Q: The site on this target features a tyrosine on a short helix, with loops and strands around it. What are we starting from?

A: The target is the ferredoxin subunit of nitrite reductase and ring-hydroxylating dioxygenase from Gammaproteobacteria, and the binder is a 66-residue minibinder. All structures and outcomes here are computed, so real binding may differ.

Q: Here is the target: MQPPYVAVANAEDLEPGRFLKVEAEGRAFLIAMIGDDFYAVEDLCSHEDYPLSYGCLDGDRIKCSLHGSRFSLKTGEPLDEPADQPIATFAVVIDEGQIWIDPSRAMNAAD

And the starting binder: NPPPSPELFEKFVEAVKKYEEGPEMIENFLINQGYTDEEIEEVMSQKSLDEMIEVLRRLYKRRAAQ

Predicted starting complex, target first:
Amino acid sequence: MQPPYVAVANAEDLEPGRFLKVEAEGRAFLIAMIGDDFYAVEDLCSHEDYPLSYGCLDGDRIKCSLHGSRFSLKTGEPLDEPADQPIATFAVVIDEGQIWIDPSRAMNAAD
Amino acid sequence: NPPPSPELFEKFVEAVKKYEEGPEMIENFLINQGYTDEEIEEVMSQKSLDEMIEVLRRLYKRRAAQ
């Protein structure tokens, strides 16, 4: 993969229905595999300064363990109160057995 | 991969008590914090959440002392 993509994990370390916590550019990310698809979000609940990786998956959603709010892994949108702000989502590519993300820009960033 | 601060760890422990998914949250935490398969099995083989948390606290304290 070419810049700005960075390799963050081996794809074989991630199974369907699971997630990994990884680091890129001094920031933490959560990489989830749902069926055959991969999703990347920042490892930070939008409601509180708390890692989403302390939570669990609910289908294509990540549940924050602090307040139980769920977020769509596809869009970053909050589905449950008290969360009312989206989490940042990032592009993910599988190439040569590695998981690559583009940490330079969230896919759901405002223009 | 540094362990969470004691304050953050206690927030996590209190959080997992609130939800039916608490054991799954503990397993995810252990995996992503880099605990060994033996350490994970020691926690996850317990018969209750309270026992899981007791073993989890012991493992966390051991790492914090290193």

How do they meet?

A: That tyrosine is the target's Y54, contacted by the binder's L8 and F12 in helix 1 and F29 in helix 2. Between the helices, binder Y19 lies against the target's K63, S65 and G68. Helix 2 also covers target G55 and C56 and reaches F19 and K21. Each step makes replacements in the working design, the best binder so far.

Q: Which way does predicted binding move with E21L+N32E?

A: Sharply downward, with no reliable pose. Binder E21 loses the charge behind its salt bridge to target K63, and N32, which hydrogen-bonds to the backbone of target K21, becomes an acid. Either could be responsible.

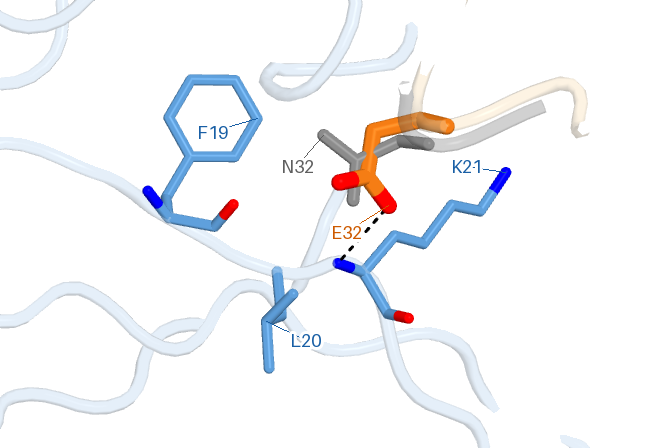
N32E is shown with target F19, L20 and K21, with the old side chain gray, the new one orange and target residues blue. Dashes in these pictures mark polar contacts in a single prediction; some don't hold up in repeat predictions, and the text doesn't count them.

Q: Is M25K+F29W expected to be harmful or helpful?

A: Very harmful; the binder cannot be placed with confidence. Its M25 rests on target G55, C56 and S65, and its F29 on Y54. Burying a charge or crowding in a larger ring could each explain this.

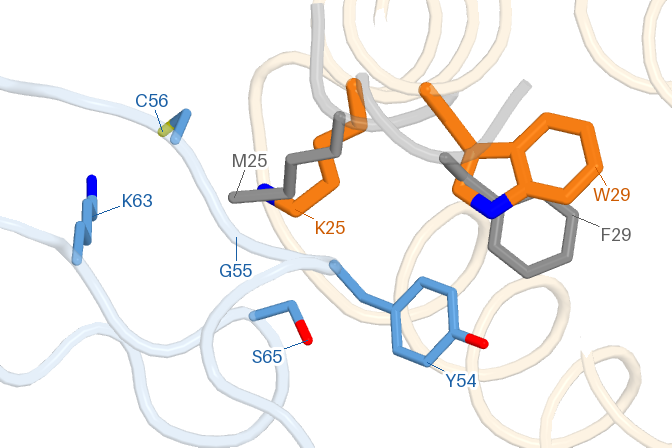
M25K+F29W is shown with target Y54, G55, C56, K63 and S65.

Q: Is the Y19K variant predicted to bind less well than the working design?

A: Yes, less well. The tyrosine covers target K63, S65 and G68 and hydrogen-bonds to the backbone of H67 and G68, whereas lysine only grazes that loop. Binder M25 also loses target G55. A flexible, charged chain seems a poor substitute for a flat ring.

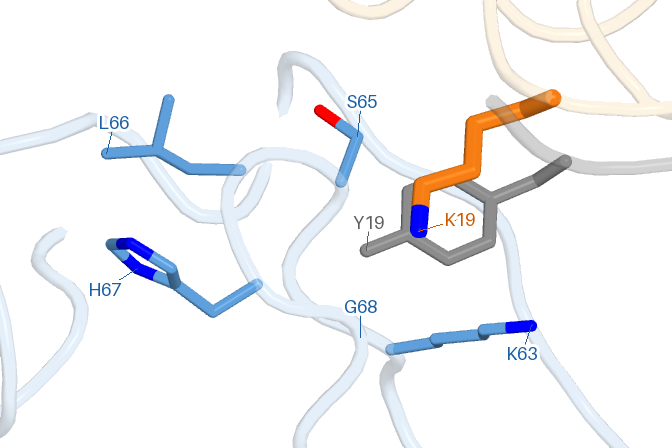
Y19K is shown with target K63 and S65 through G68.

Q: How do the predictions rate A15H+I31M?

A: It helps, and becomes the working design. Binder position 15 trades target S65 for L66, and M31 settles against target R18, which isoleucine hardly reaches. Binder K11 also gains target Y50 and L66, and Y19 a hydrogen bond to the L66 backbone. Longer reach may be the benefit, though neither replacement can be credited alone.

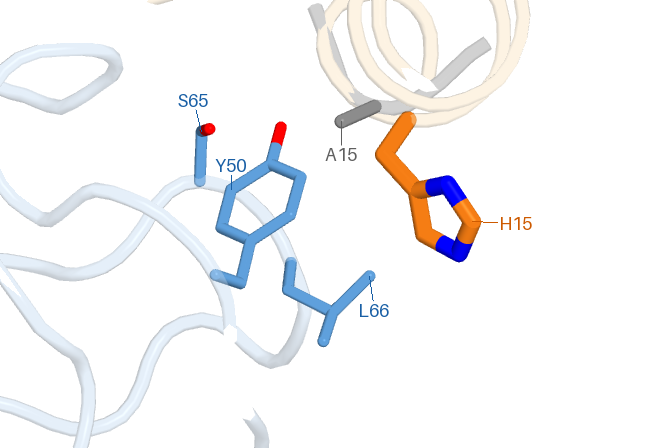
A15H is shown with target Y50, S65 and L66.

Q: Does V16E weaken or strengthen modelled binding?

A: It weakens it greatly, leaving no dependable pose. Binder V16 only brushes target S65, so lost contacts explain little. Perhaps a charge is unwelcome at this edge of the interface, or the valine supports the binder's fold.

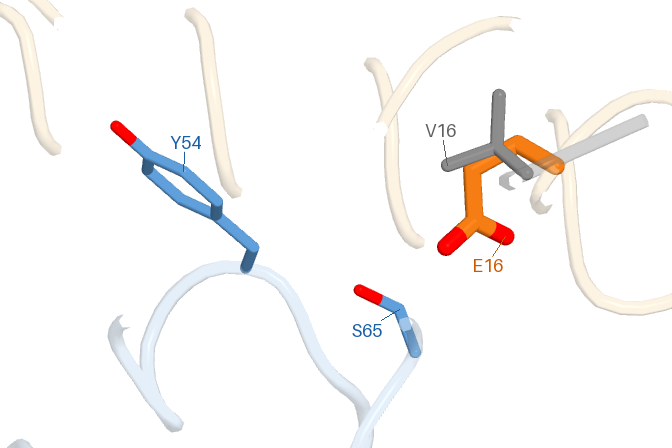
V16E is shown with target Y54 and S65.

Q: Where does N32V take predicted binding?

A: Upward, and it is carried forward. Asparagine contacts target L20 and K21 and hydrogen-bonds to the K21 backbone. Valine gives up that bond and sits against target F19, K21 and S53, where a compact nonpolar group apparently fits better.

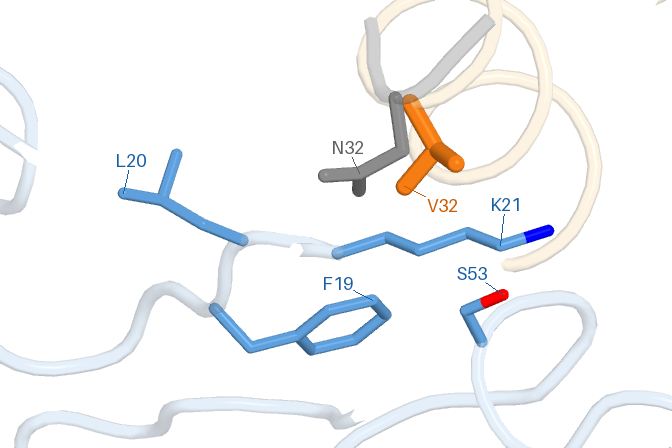
N32V is shown with target F19, L20, K21 and S53.

Q: Is E21K helpful or harmful to the modelled complex?

A: Severely harmful, and no trustworthy pose emerges. Binder E21 lies on target C56 and pairs with K63. Reversing its charge probably turns attraction into repulsion.

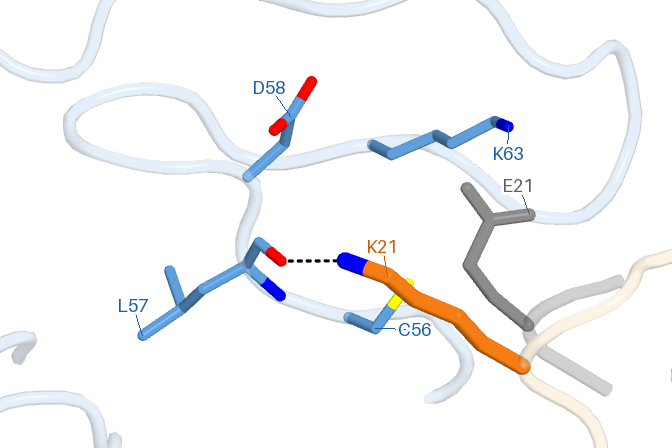
E21K is shown with target C56, L57, D58 and K63.

Q: Should Y19F bind less well than the working design?

A: No, about as well in the prediction, and tyrosine stays. Phenylalanine keeps the packing on target K63, S65, H67 and G68 but drops the backbone hydrogen bonds to L66 and G68. Taken with Y19K, this suggests the ring matters more than the hydroxyl.

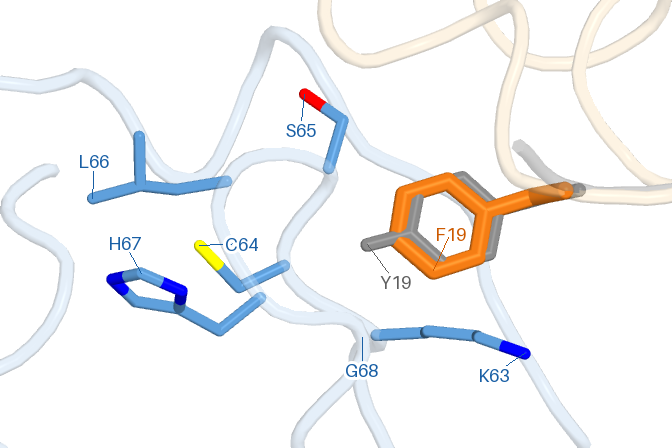
Y19F is shown with target K63 through G68.

Q: What is the computed verdict on H15M?

A: Neutral, so histidine remains. Methionine keeps target L66 and adds S65. Binder Y19 shifts a backbone hydrogen bond from L66 to S65 and loses H67, while V32 loses target S53. Gains and losses may cancel.

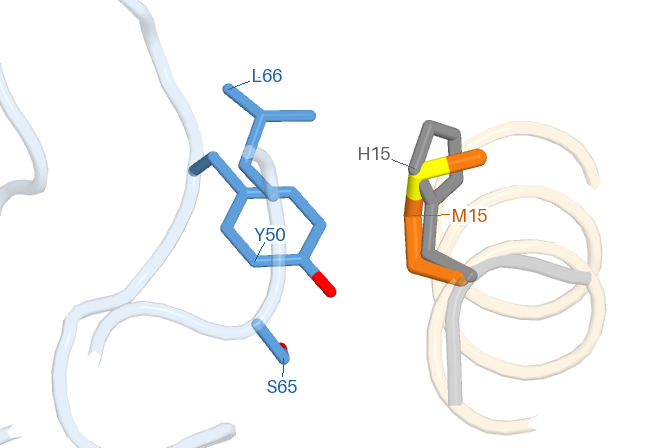
H15M is shown with target Y50, S65 and L66.

Q: Is F12Y+E24A expected to strengthen or weaken binding?

A: To weaken it greatly. Binder Y12 still meets target Y54, but A24 scarcely reaches C56, which the glutamate packs against. Binder L8, K11 and V32 also lose target P51, Y50 and S53, respectively. The added hydroxyl, the shortened side chain or both may unsettle the fit.

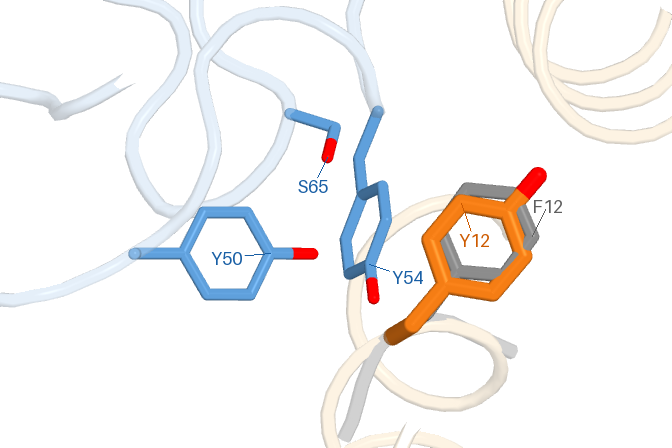
F12Y is shown with target Y50, Y54 and S65.

Q: In which direction does Q33N move modelled binding?

A: Upward, and it joins the working design. Both amides make only glancing contact with target Y54, but the neighboring binder V32 now packs against that ring. The shorter side chain may let helix 2 settle, though the evidence is indirect.

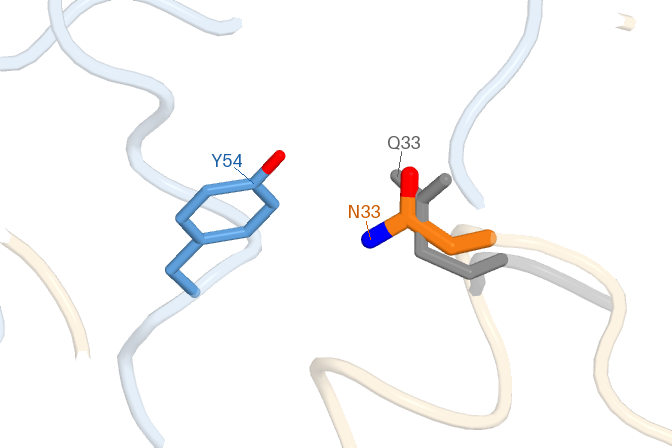
Q33N is shown with target Y54.

Q: Would E21Y harm or help the predicted complex?

A: Harm it badly. The salt bridge to target K63 and the contact with C56 disappear. The new tyrosine instead meets target S65 and hydrogen-bonds to the G68 backbone, while binder Y19 loses both of these and K63. It seems to displace a useful neighbor.

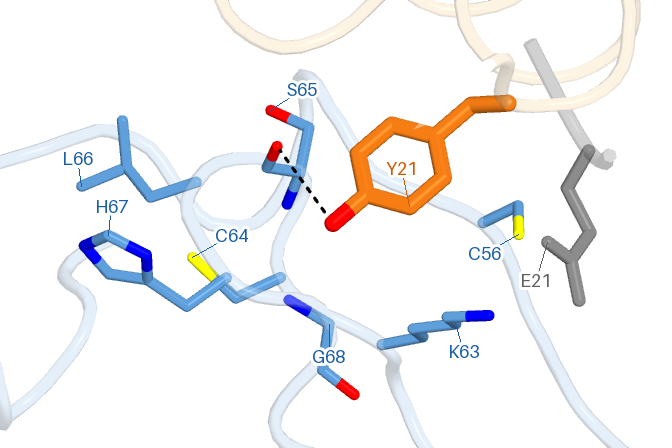
E21Y is shown with target C56 and K63 through G68.

Q: Does M25Y bind less well in the model?

A: Yes, far less well. Tyrosine keeps methionine's contacts with target G55, C56 and S65 but loses K63, and binder Y19 comes off K63 and S65. A rigid ring is probably too bulky where a flexible chain fits.

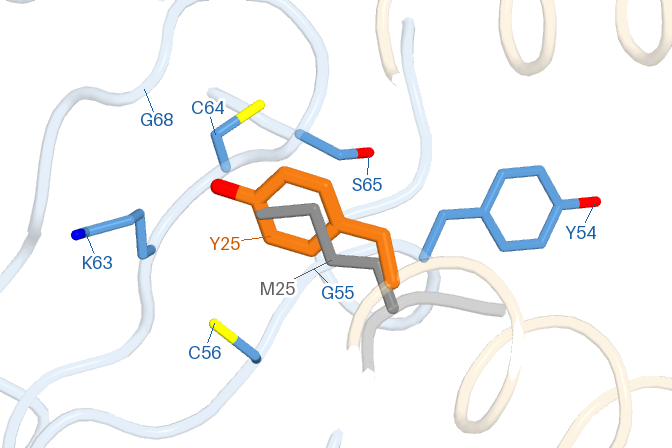
M25Y is shown with target Y54, G55, C56, K63, S65 and G68.

Q: How does V32L rate in the predictions?

A: It hurts a great deal. Valine contacts target K21, S53 and Y54; leucine keeps S53 but swaps the others for F19 and L20. Binder Y19 gains a hydrogen bond to the target's H67 backbone, to little avail. Both side chains are nonpolar, so size and shape probably decide it.

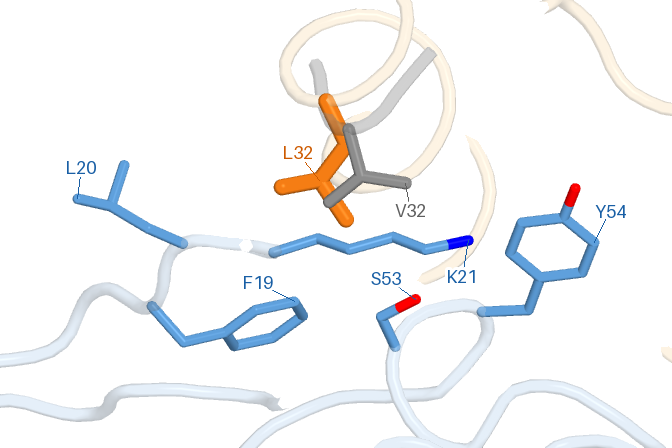
V32L is shown with target F19, L20, K21, S53 and Y54.

Q: Does F29M weaken or strengthen predicted binding?

A: Neither; it holds steady, and phenylalanine is retained. Methionine also lies against target Y54, so this contact seems not to require a ring.

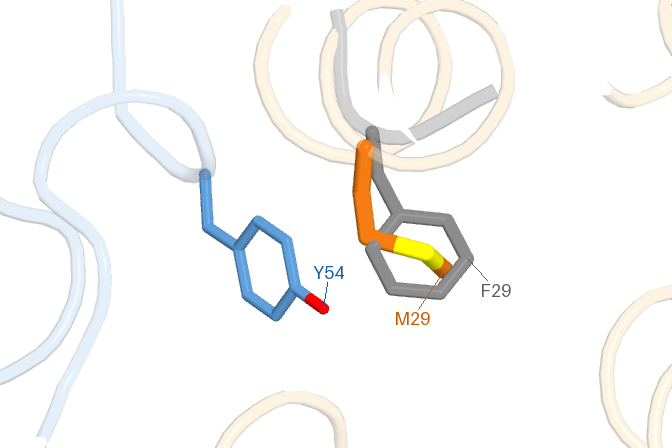
F29M is shown with target Y54.

Q: Which way is binding expected to go with F29Y?

A: It stays flat, and the working design is unchanged. The ring still meets target Y54, and the hydroxyl brings no evident benefit or cost.

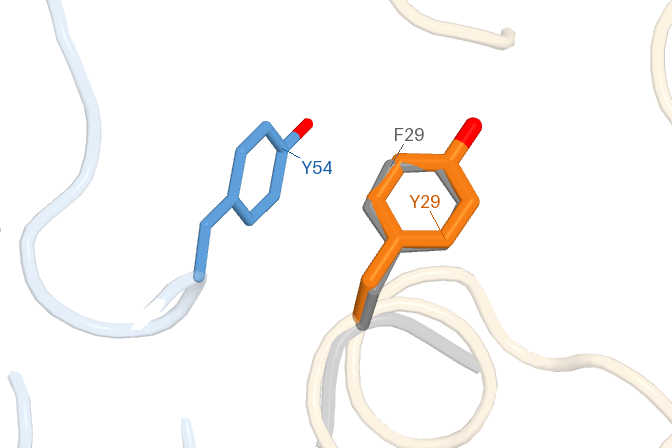
F29Y is shown with target Y54.

Q: Is F12M+E21D computed to be harmful or helpful?

A: Very harmful, although binder M12 still meets target Y54 and D21 keeps C56 and the K63 salt bridge. Binder K11, Y19 and V32 lose target L66, K63 and Y54, respectively, while Y19 gains a hydrogen bond to the S65 backbone. The shorter acid or the missing ring may shift the binder, but their effects cannot be separated.

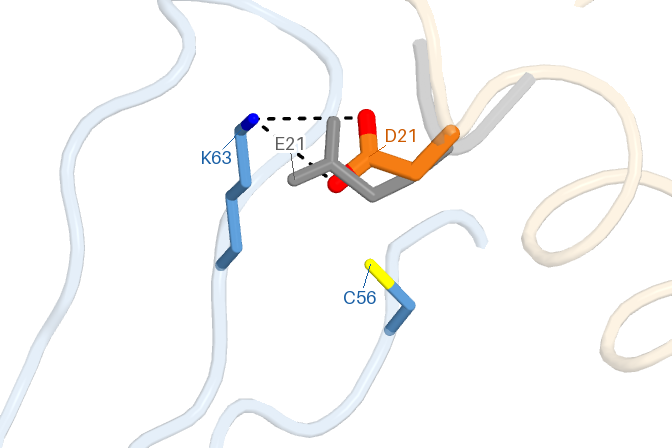
E21D is shown with target C56 and K63.

Q: Is F12P predicted to bind less well than the working design?

A: Yes, far less well, with no credible pose. Proline removes the ring that rests on target Y54 and cannot donate a backbone hydrogen bond, so it probably disrupts helix 1 too.

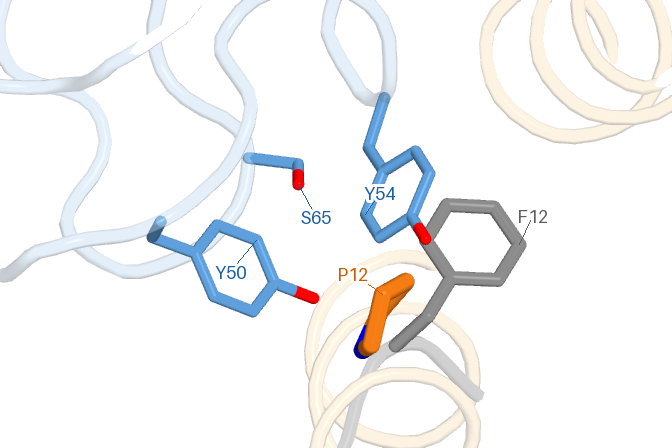
F12P is shown with target Y50, Y54 and S65.

Q: Which design is best overall?

A: The one carrying A15H+I31M+N32V+Q33N. It has a confidently modelled interface and is predicted to bind far better than the start.

Its sequence is: NPPPSPELFEKFVEHVKKYEEGPEMIENFLMVNGYTDEEIEEVMSQKSLDEMIEVLRRLYKRRAAQ

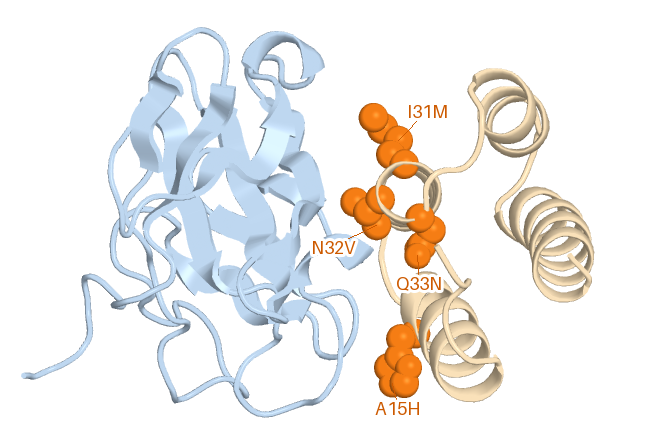
The final complex is shown with the target pale blue, the binder pale orange and side chains that differ from the start as orange spheres.

Q: What does this target want from a binder?

A: The predictions favor largely nonpolar packing around target Y54, from binder L8, F12, F29 and V32. Position 29 also accepts methionine or tyrosine, while 32 prefers compact valine, with asparagine beside it at 33. Phenylalanine is the safest choice at 12, although tyrosine and methionine appear there only in paired replacements.

Across target C56 and K63 through G68, they favor an aromatic ring at binder 19, glutamate at 21 for the salt bridge, and flexible methionine at 25. Binder E24 on target C56 and N28, hydrogen-bonded to the G55 backbone, complete that patch. At the edges, histidine or methionine at 15 reaches target L66, K11 meets Y50 and L66, and M31 reaches R18.

They disfavor lysine at binder 19 or 21, glutamate at 16, proline at 12, tyrosine at 21 or 25, and leucine at 32.